The target is a JAB domain-containing protein from Exiguobacterium: MTMVIDRSVETAIARLLQIGGRGPDPMETARRISDVYPTLRALSQASVHDLCKIEGMTKKKAEQLLAAFTIGIRYVEEPKASMPTIRSPQDAYELLRDELRLLNQEHFVCLYLNTKNQLIARKTLFVGGLNSSIVHPRDVFREALKLSAACFIAVHNHRRMDMFLFY

The starting design is an 80-residue minibinder: MKEWPRKLHEGIFEVPDPELLGLIRAYASKPNFLILLIDIYENGAEISEFRLSPVPGSNAVKAELLESITIDDDDPYFRD

The two are predicted to dock like this:
Amino acid sequence: MTMVIDRSVETAIARLLQIGGRGPDPMETARRISDVYPTLRALSQASVHDLCKIEGMTKKKAEQLLAAFTIGIRYVEEPKASMPTIRSPQDAYELLRDELRLLNQEHFVCLYLNTKNQLIARKTLFVGGLNSSIVHPRDVFREALKLSAACFIAVHNHRRMDMFLFY
Amino acid sequence: MKEWPRKLHEGIFEVPDPELLGLIRAYASKPNFLILLIDIYENGAEISEFRLSPVPGSNAVKAELLESITIDDDDPYFRD
């Protein structure tokens, strides 16, 4: 199945094309790009020369678009040494304490781990205030199953002595 | 059930939600299944470690407290 550039990506491209002032309709230009390049992989491999063949594209806009891919690649390639191994309850606390301790609102965060205790996903399931919204335990377990997590840890920054089950 | 998501105690409690009970049973069969609750306060944390064991033939689950740790950031032992 060929993956296509969806509407949200087209909108992001259009916003990139608006940078630098007035020009042709950036939404139409983004659609022309998606008509020519059916996947983000294909688009990322396009040359400036080939992009300029598309109506509404200029050398500057083509360079801006390709620079966005470079930033995205560097984001993905950023060292995952910060995907820590959580070997103890203290490791989980130290990972999150500085971030969660200073927040003005209650946060309920689940850390999902693989069989090597490496963090594979971090999800904030609740951000609250005085409102009584509650995280349901079944949603925590259902997400763990969806991720094929071997275990998970629930973390709650709260002045009250409320706790939540996990694992 | 109001306290169940907010607080866990040692003992036996019922899980009337059949979807949740099924999920707990699936995870409780794993060899290293544990419950880790971490409450973060301004200057420390309370950490509680529980094991959940479904009670055969019922919708009940047993919670066993395995470890309780209080972390105080002002204690030199915990400052590193």

The site combines an exposed target strand, running through Ala154 and His156, with helices on either side. One flank offers Pro89 and Tyr93, the other Pro137, Phe141 and the positively charged Arg138 and Arg142. The binder lays its second strand alongside the target strand and rests its first helix near the arginines. Below, residues numbered up to 80 are the binder's, and all higher numbers are the target's.

Every structure and effect described here is a model's prediction, plausible but untested by experiment. Each variant is made from the best design so far, the incumbent, and compared with it.

## Positions 6, 17, 35 and 71

What happens when Arg6→Ile, Asp17→Gln, Ile35→Trp and Ile71→Ser are combined? The set is predicted to impair binding, and the starting design stays. In that design, Asp17 forms a salt bridge with target Arg138 and Ile71 leans on Tyr93, while Arg6 and Ile35 have no stable partner. The model cannot place the variant reliably, so its contacts cannot tell us which mutation is responsible.

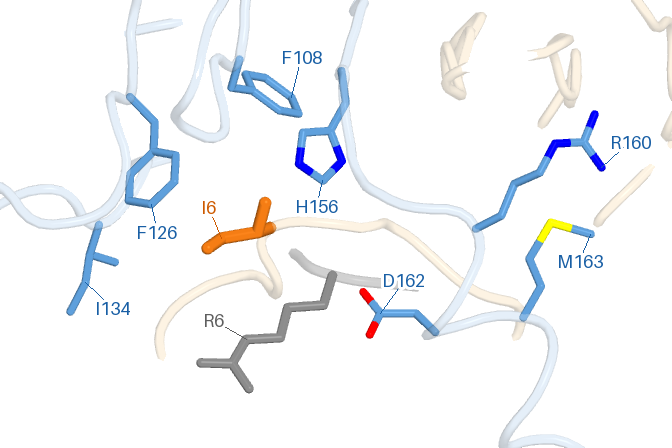
Arg6→Ile, with the old side chain in gray, the new one in orange and target residues, including Phe108, Phe126 and His156, in blue. Dashes in these pictures mark polar contacts in a single prediction; some don't hold up in repeat predictions, and the text doesn't count them.

## Position 36

Does Leu36→Ile, in the second strand, make a difference? It is predicted to improve binding and becomes the incumbent. Both side chains touch target Pro89 and Ile153, but isoleucine adds backbone hydrogen bonding with Ala154, and nearby Ile38 now reaches Pro89. Side chains that branch close to the backbone suit strands, which may help the chains pair.

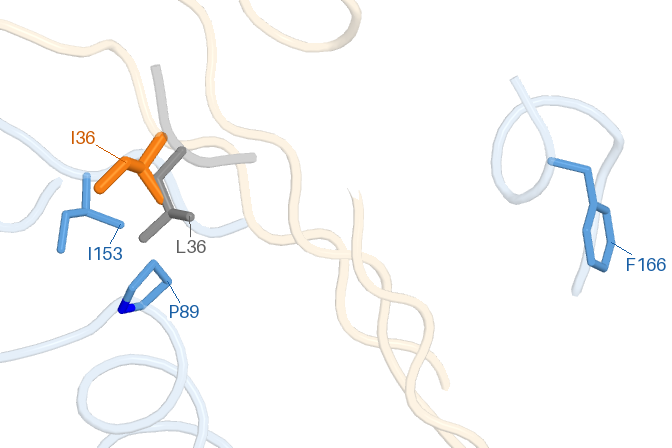
Leu36→Ile beside target Pro89, Ile153 and Phe166.

## Positions 6, 7, 37 and 39

How do Arg6→Tyr, Lys7→Met, Leu37→Val and Asp39→His fare together? Predicted binding is about the same, and they are not kept. In the incumbent's pose, Arg6 pairs with target Glu106 and touches Phe108 and Phe126; tyrosine meets His156 instead. His39 retains aspartate's hydrogen bond to His158 but not to His156. Positions 7 and 37 make little or no contact either way.

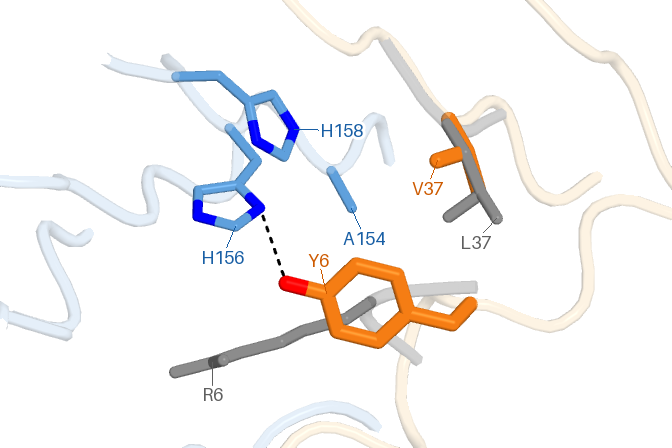
Arg6→Tyr and Leu37→Val near target Ala154, His156 and His158, with the old binder laid onto the new pose.

## Position 4

What does the loop mutation Trp4→Phe do? It leaves the modelled interaction essentially unchanged, so the incumbent stands. The smaller ring reaches the same target residues, Pro137 and Phe141, suggesting that tryptophan's extra bulk is dispensable.

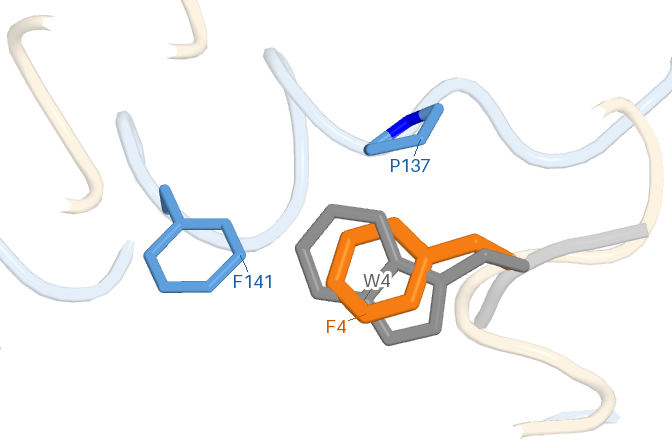
Trp4→Phe with target Pro137 and Phe141.

## Positions 6, 19, 20 and 40

What about Arg6→His, Glu19→Asp, Leu20→Phe and Ile40→Val? The combination is computed to be neutral and is set aside. In the helix, Asp19 preserves the salt bridge to target Arg142, and Phe20 covers the same residues as leucine. His6 loses arginine's contacts, while Val40 lets go of Leu100 and Val155 but maintains the backbone pairing. These losses may be minor, or offset within the set.

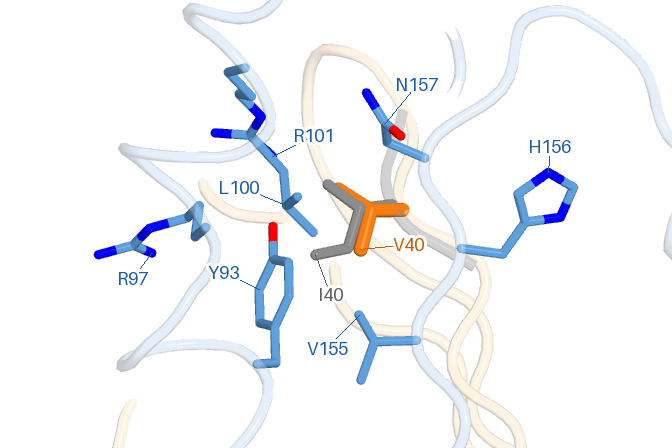
Ile40→Val among target residues including Tyr93, Leu100, Val155 and Asn157.

## Position 34

How does the second strand respond to Leu34→Arg? The modelled interaction gets far stronger, and this variant takes over as incumbent. Leucine only grazes target Phe152, whereas arginine lies against Cys151 and forms backbone hydrogen bonds with Ala150 and Phe152, lengthening the strand pairing. Since these bonds involve the main chain, the benefit may come from how the strand sits more than from the added charge.

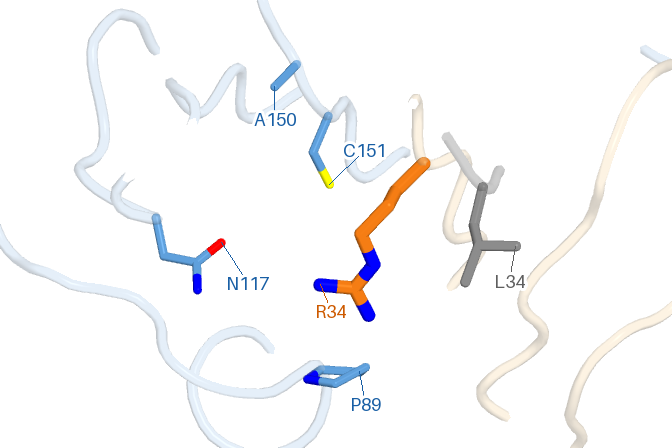
Leu34→Arg near target Pro89, Asn117, Ala150 and Cys151.

## Position 36 again

What follows from Ile36→Val? By the model, this variant is less likely to bind, so isoleucine stays. Valine keeps the contacts with target Pro89 and Ile153 and its own backbone bonds, but Arg34 loses its pairing with Phe152. Valine also suits strands, so side-chain size may matter here alongside branching.

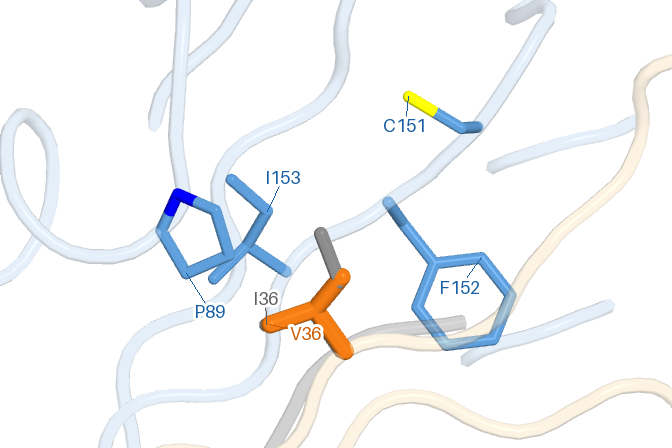
Ile36→Val beside target Pro89, Cys151, Phe152 and Ile153.

## Positions 35, 37, 52 and 69

What is the effect of the strand mutations Ile35→Val, Leu37→Tyr, Leu52→Met and Ile69→Gly? Together they are computed to be unfavorable and are dropped. Val35 no longer reaches target Phe141, and Gly69 gives up a faint contact with Gln90, although Tyr37 adds Ala154 and Met52 adds Phe166. Thinner packing or a flexible glycine within a strand could be costly, but this variant cannot separate the causes.

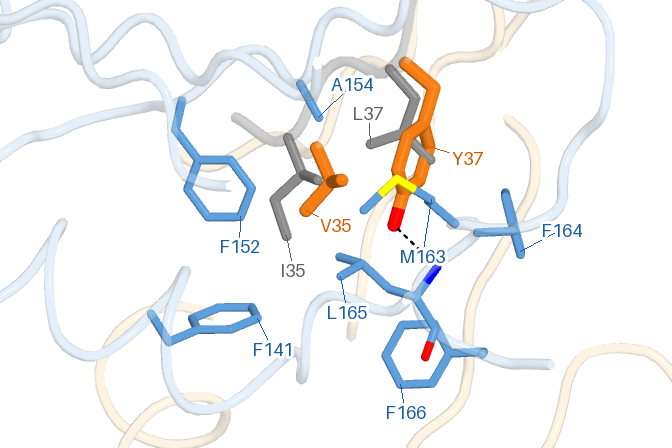
Leu37→Tyr and Ile35→Val with target residues including Phe141, Phe152, Ala154 and Phe164.

## Position 13

Does Phe13→Glu, in the first strand, matter? It is predicted to impair binding, and the incumbent holds. Phenylalanine rests against target Phe166, while glutamate finds no lasting partner, and Arg34 loses its backbone bond to Ala150. A charged carboxylate is probably a poor substitute beside an aromatic ring.

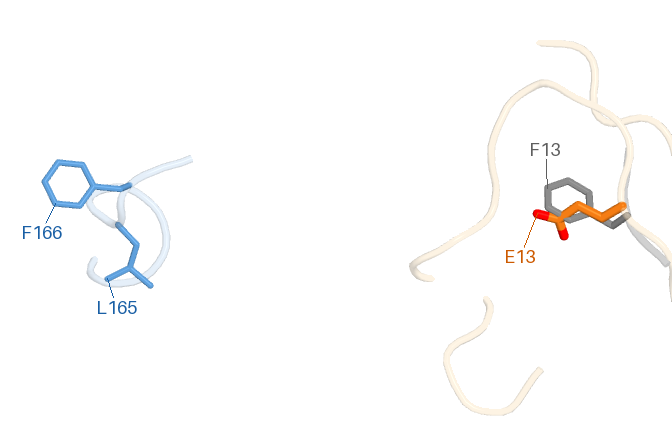
Phe13→Glu near target Leu165 and Phe166.

## Position 23

How does the first helix take Leu23→Phe? The modelled interaction gets far weaker, so leucine remains. It sits among target Arg138, Arg142 and Leu145. Phenylalanine touches these and Phe141 too, but the binder shifts, separating Phe13 from target Phe166 and Ala26 from Leu145. The ring seems too bulky for the original fit.

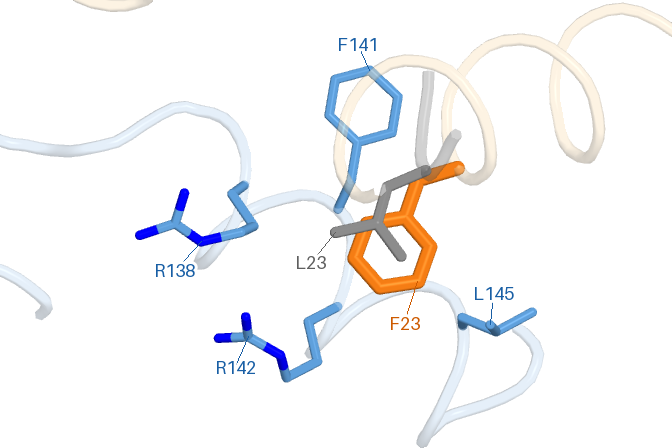
Leu23→Phe among target Arg138, Phe141, Arg142 and Leu145.

## Position 35

What does Ile35→Val do by itself? It is computed to be unfavorable and is not adopted. Isoleucine spans target Phe141 and Phe152, linking a helix and a strand, while the shorter valine reaches only Phe152. Binder Tyr27 also loses touch with Phe141. This mutation may therefore explain at least part of the result for the earlier set containing it.

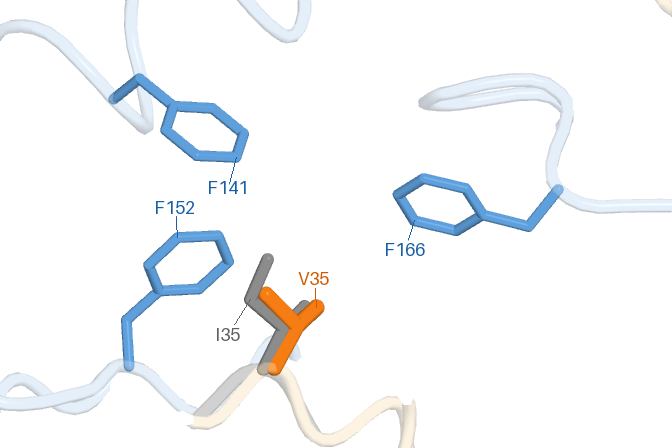
Ile35→Val with target Phe141, Phe152 and Phe166.

## Position 30

What comes of Lys30→Leu, in the loop after the helix? The model makes this variant less likely to bind, and lysine is retained. Lysine only brushes target Leu145 and the Ser148 to Ala150 stretch, and leucine makes no persistent contact. Such faint contacts do not explain the result well, though an exposed loop may prefer a polar residue.

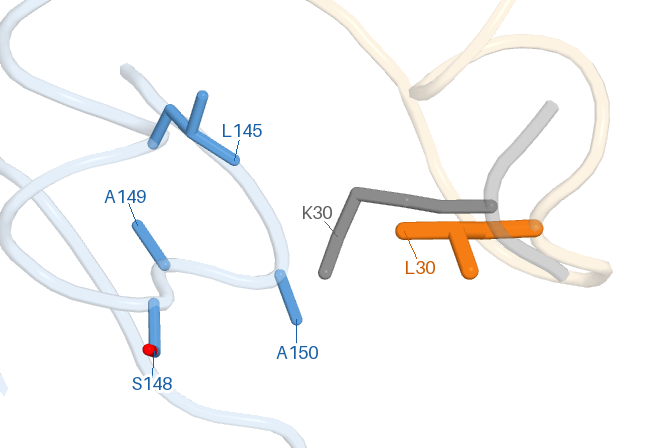
Lys30→Leu near target Leu145, Ser148, Ala149 and Ala150.

## Position 20

How does Leu20→Arg play out in the helix? It is predicted to impair binding severely, leaving the incumbent in place. Leucine nestles against target Pro137 and Arg138. Arginine leaves Pro137 and brings its positive charge close to Arg138, and Arg34 loses its backbone bonds with Ala150 and Phe152. Repulsion and lost pairing probably outweigh the new contacts with Phe166 and Tyr167.

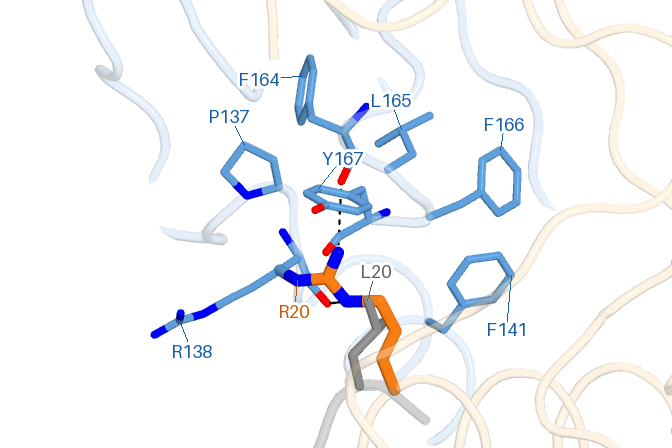
Leu20→Arg with target residues including Pro137, Arg138, Phe166 and Tyr167.

## Positions 4, 33, 67 and 80

What do Trp4→Phe, Phe33→Ala, Glu67→Gln and Asp80→Asn do as a group? They are predicted to improve binding, and all four pass into the incumbent. Gln67, in the fourth strand, gains contact with target Pro89. Phe4 keeps only Pro137 from tryptophan's wider footprint in this background, position 33 still just skims Ala150, and position 80 stays out of contact. Elsewhere, Arg34 gains a hydrogen bond to Asn117. No single mutation can take the credit, and Trp4→Phe alone is neutral in an earlier background.

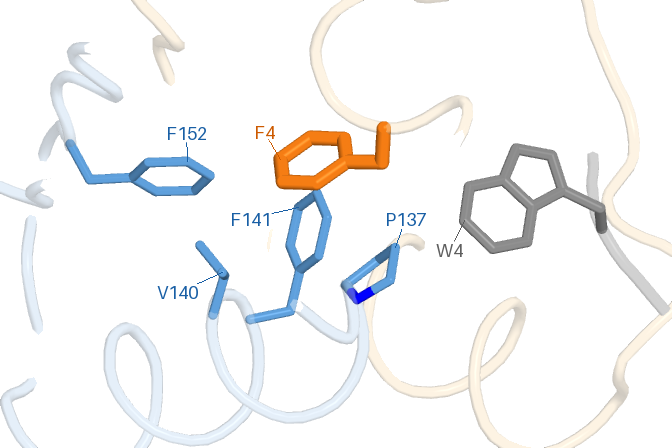
Trp4→Phe near target Pro137, Val140, Phe141 and Phe152, with the old binder laid onto the new pose.

## Position 27

What happens when Tyr27→Phe removes a hydroxyl from the helix? Computed binding hardly moves, and tyrosine stays. Hydrogen bonds to the backbone of target Ala150 and Phe152 disappear, but the ring still meets Phe141, Ala144 and Phe152, and now lies against Ala150 and Cys151. The ring appears to matter more than the hydroxyl.

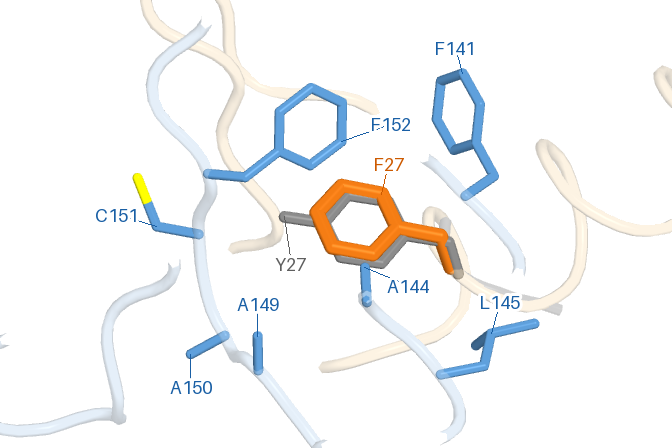
Tyr27→Phe among target residues including Phe141, Ala144, Ala150 and Phe152.

## Position 42

Does Glu42→Asp, in the loop after the second strand, change anything? By the model, the variant is about as likely to bind, and it is not carried forward. Glutamate scarcely reaches target Arg101, whereas aspartate hydrogen-bonds to it through the backbone and forms a salt bridge with Arg160. Meanwhile Ile40 loses Leu100, which may cancel any gain.

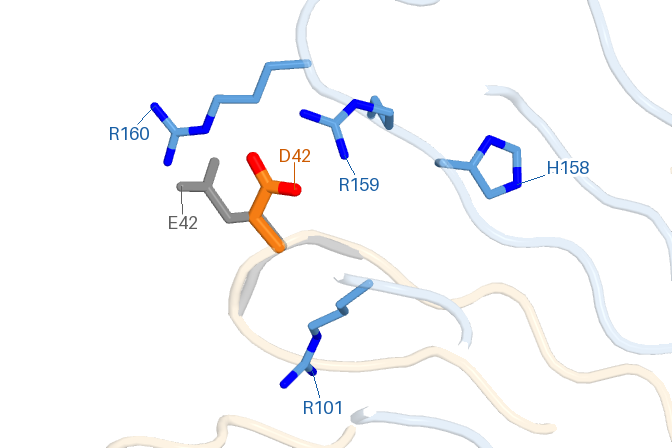
Glu42→Asp near target Arg101, His158, Arg159 and Arg160.

## Position 20 again

How does Leu20→Val compare? The modelled interaction holds level, and the incumbent keeps leucine. Valine stays against target Arg138 but loses Pro137, while neighboring Glu19 gains a salt bridge to Arg138. Taken with the phenylalanine and arginine variants, this suggests that nonpolar character matters more here than exact size.

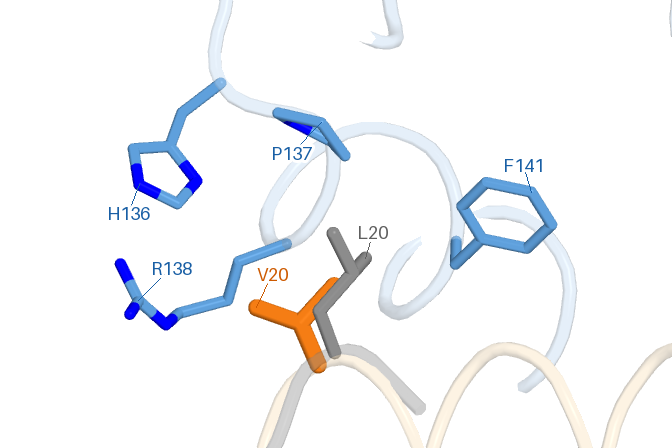
Leu20→Val beside target His136, Pro137, Arg138 and Phe141.

## Position 17

What results from Asp17→Gly, in the loop before the helix? It is computed to make little difference, so aspartate remains. Its salt bridge with target Arg138 vanishes, and glycine makes no contact in its place. Binder Glu3 pairs with that arginine instead, which may compensate.

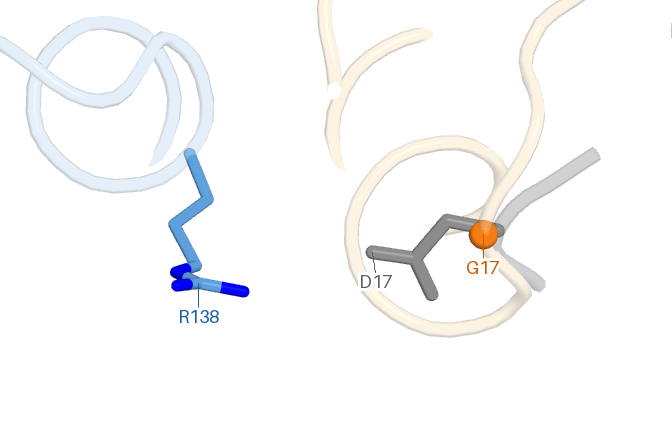
Asp17→Gly with target Arg138.

## What this target wants

The best design overall has this sequence: MKEFPRKLHEGIFEVPDPELLGLIRAYASKPNARIILIDIYENGAEISEFRLSPVPGSNAVKAELLQSITIDDDDPYFRN

It carries Trp4→Phe, Phe33→Ala, Leu34→Arg, Leu36→Ile, Glu67→Gln and Asp80→Asn, and by the model it is far more likely to bind than the start.

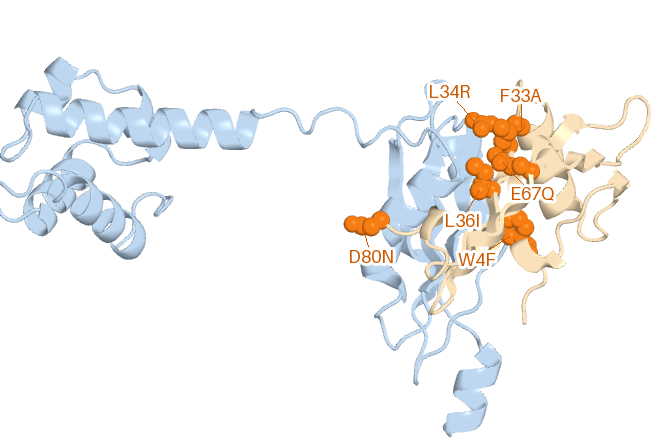
The final complex, with the target in pale blue, the binder in pale orange and the side chains that differ from the start as orange spheres.

The predictions favor a binder strand, positions 34 to 40, whose backbone pairs with the target from Ala150 to His156. Arginine is strongly preferred to leucine at 34. Isoleucine is preferred at 35, where it spans target Phe141 and Phe152, and at 36, where it meets Pro89 and Ile153. Ile38 and Ile40 continue this nonpolar surface toward Tyr93.

On the binder helix, the model favors a nonpolar residue at 20, leucine at 23 and an aromatic ring at 27. Beyond the helix, it prefers phenylalanine to glutamate at 13 and lysine to leucine at 30. Acidic residues complement the target's arginines, though their exact placement seems flexible.

The changes to avoid most, by these predictions, are a positive charge at 20, next to target Arg138, and a bulky ring at 23. Shortening Ile35 or Ile36 to valine carries a smaller but clear computed cost.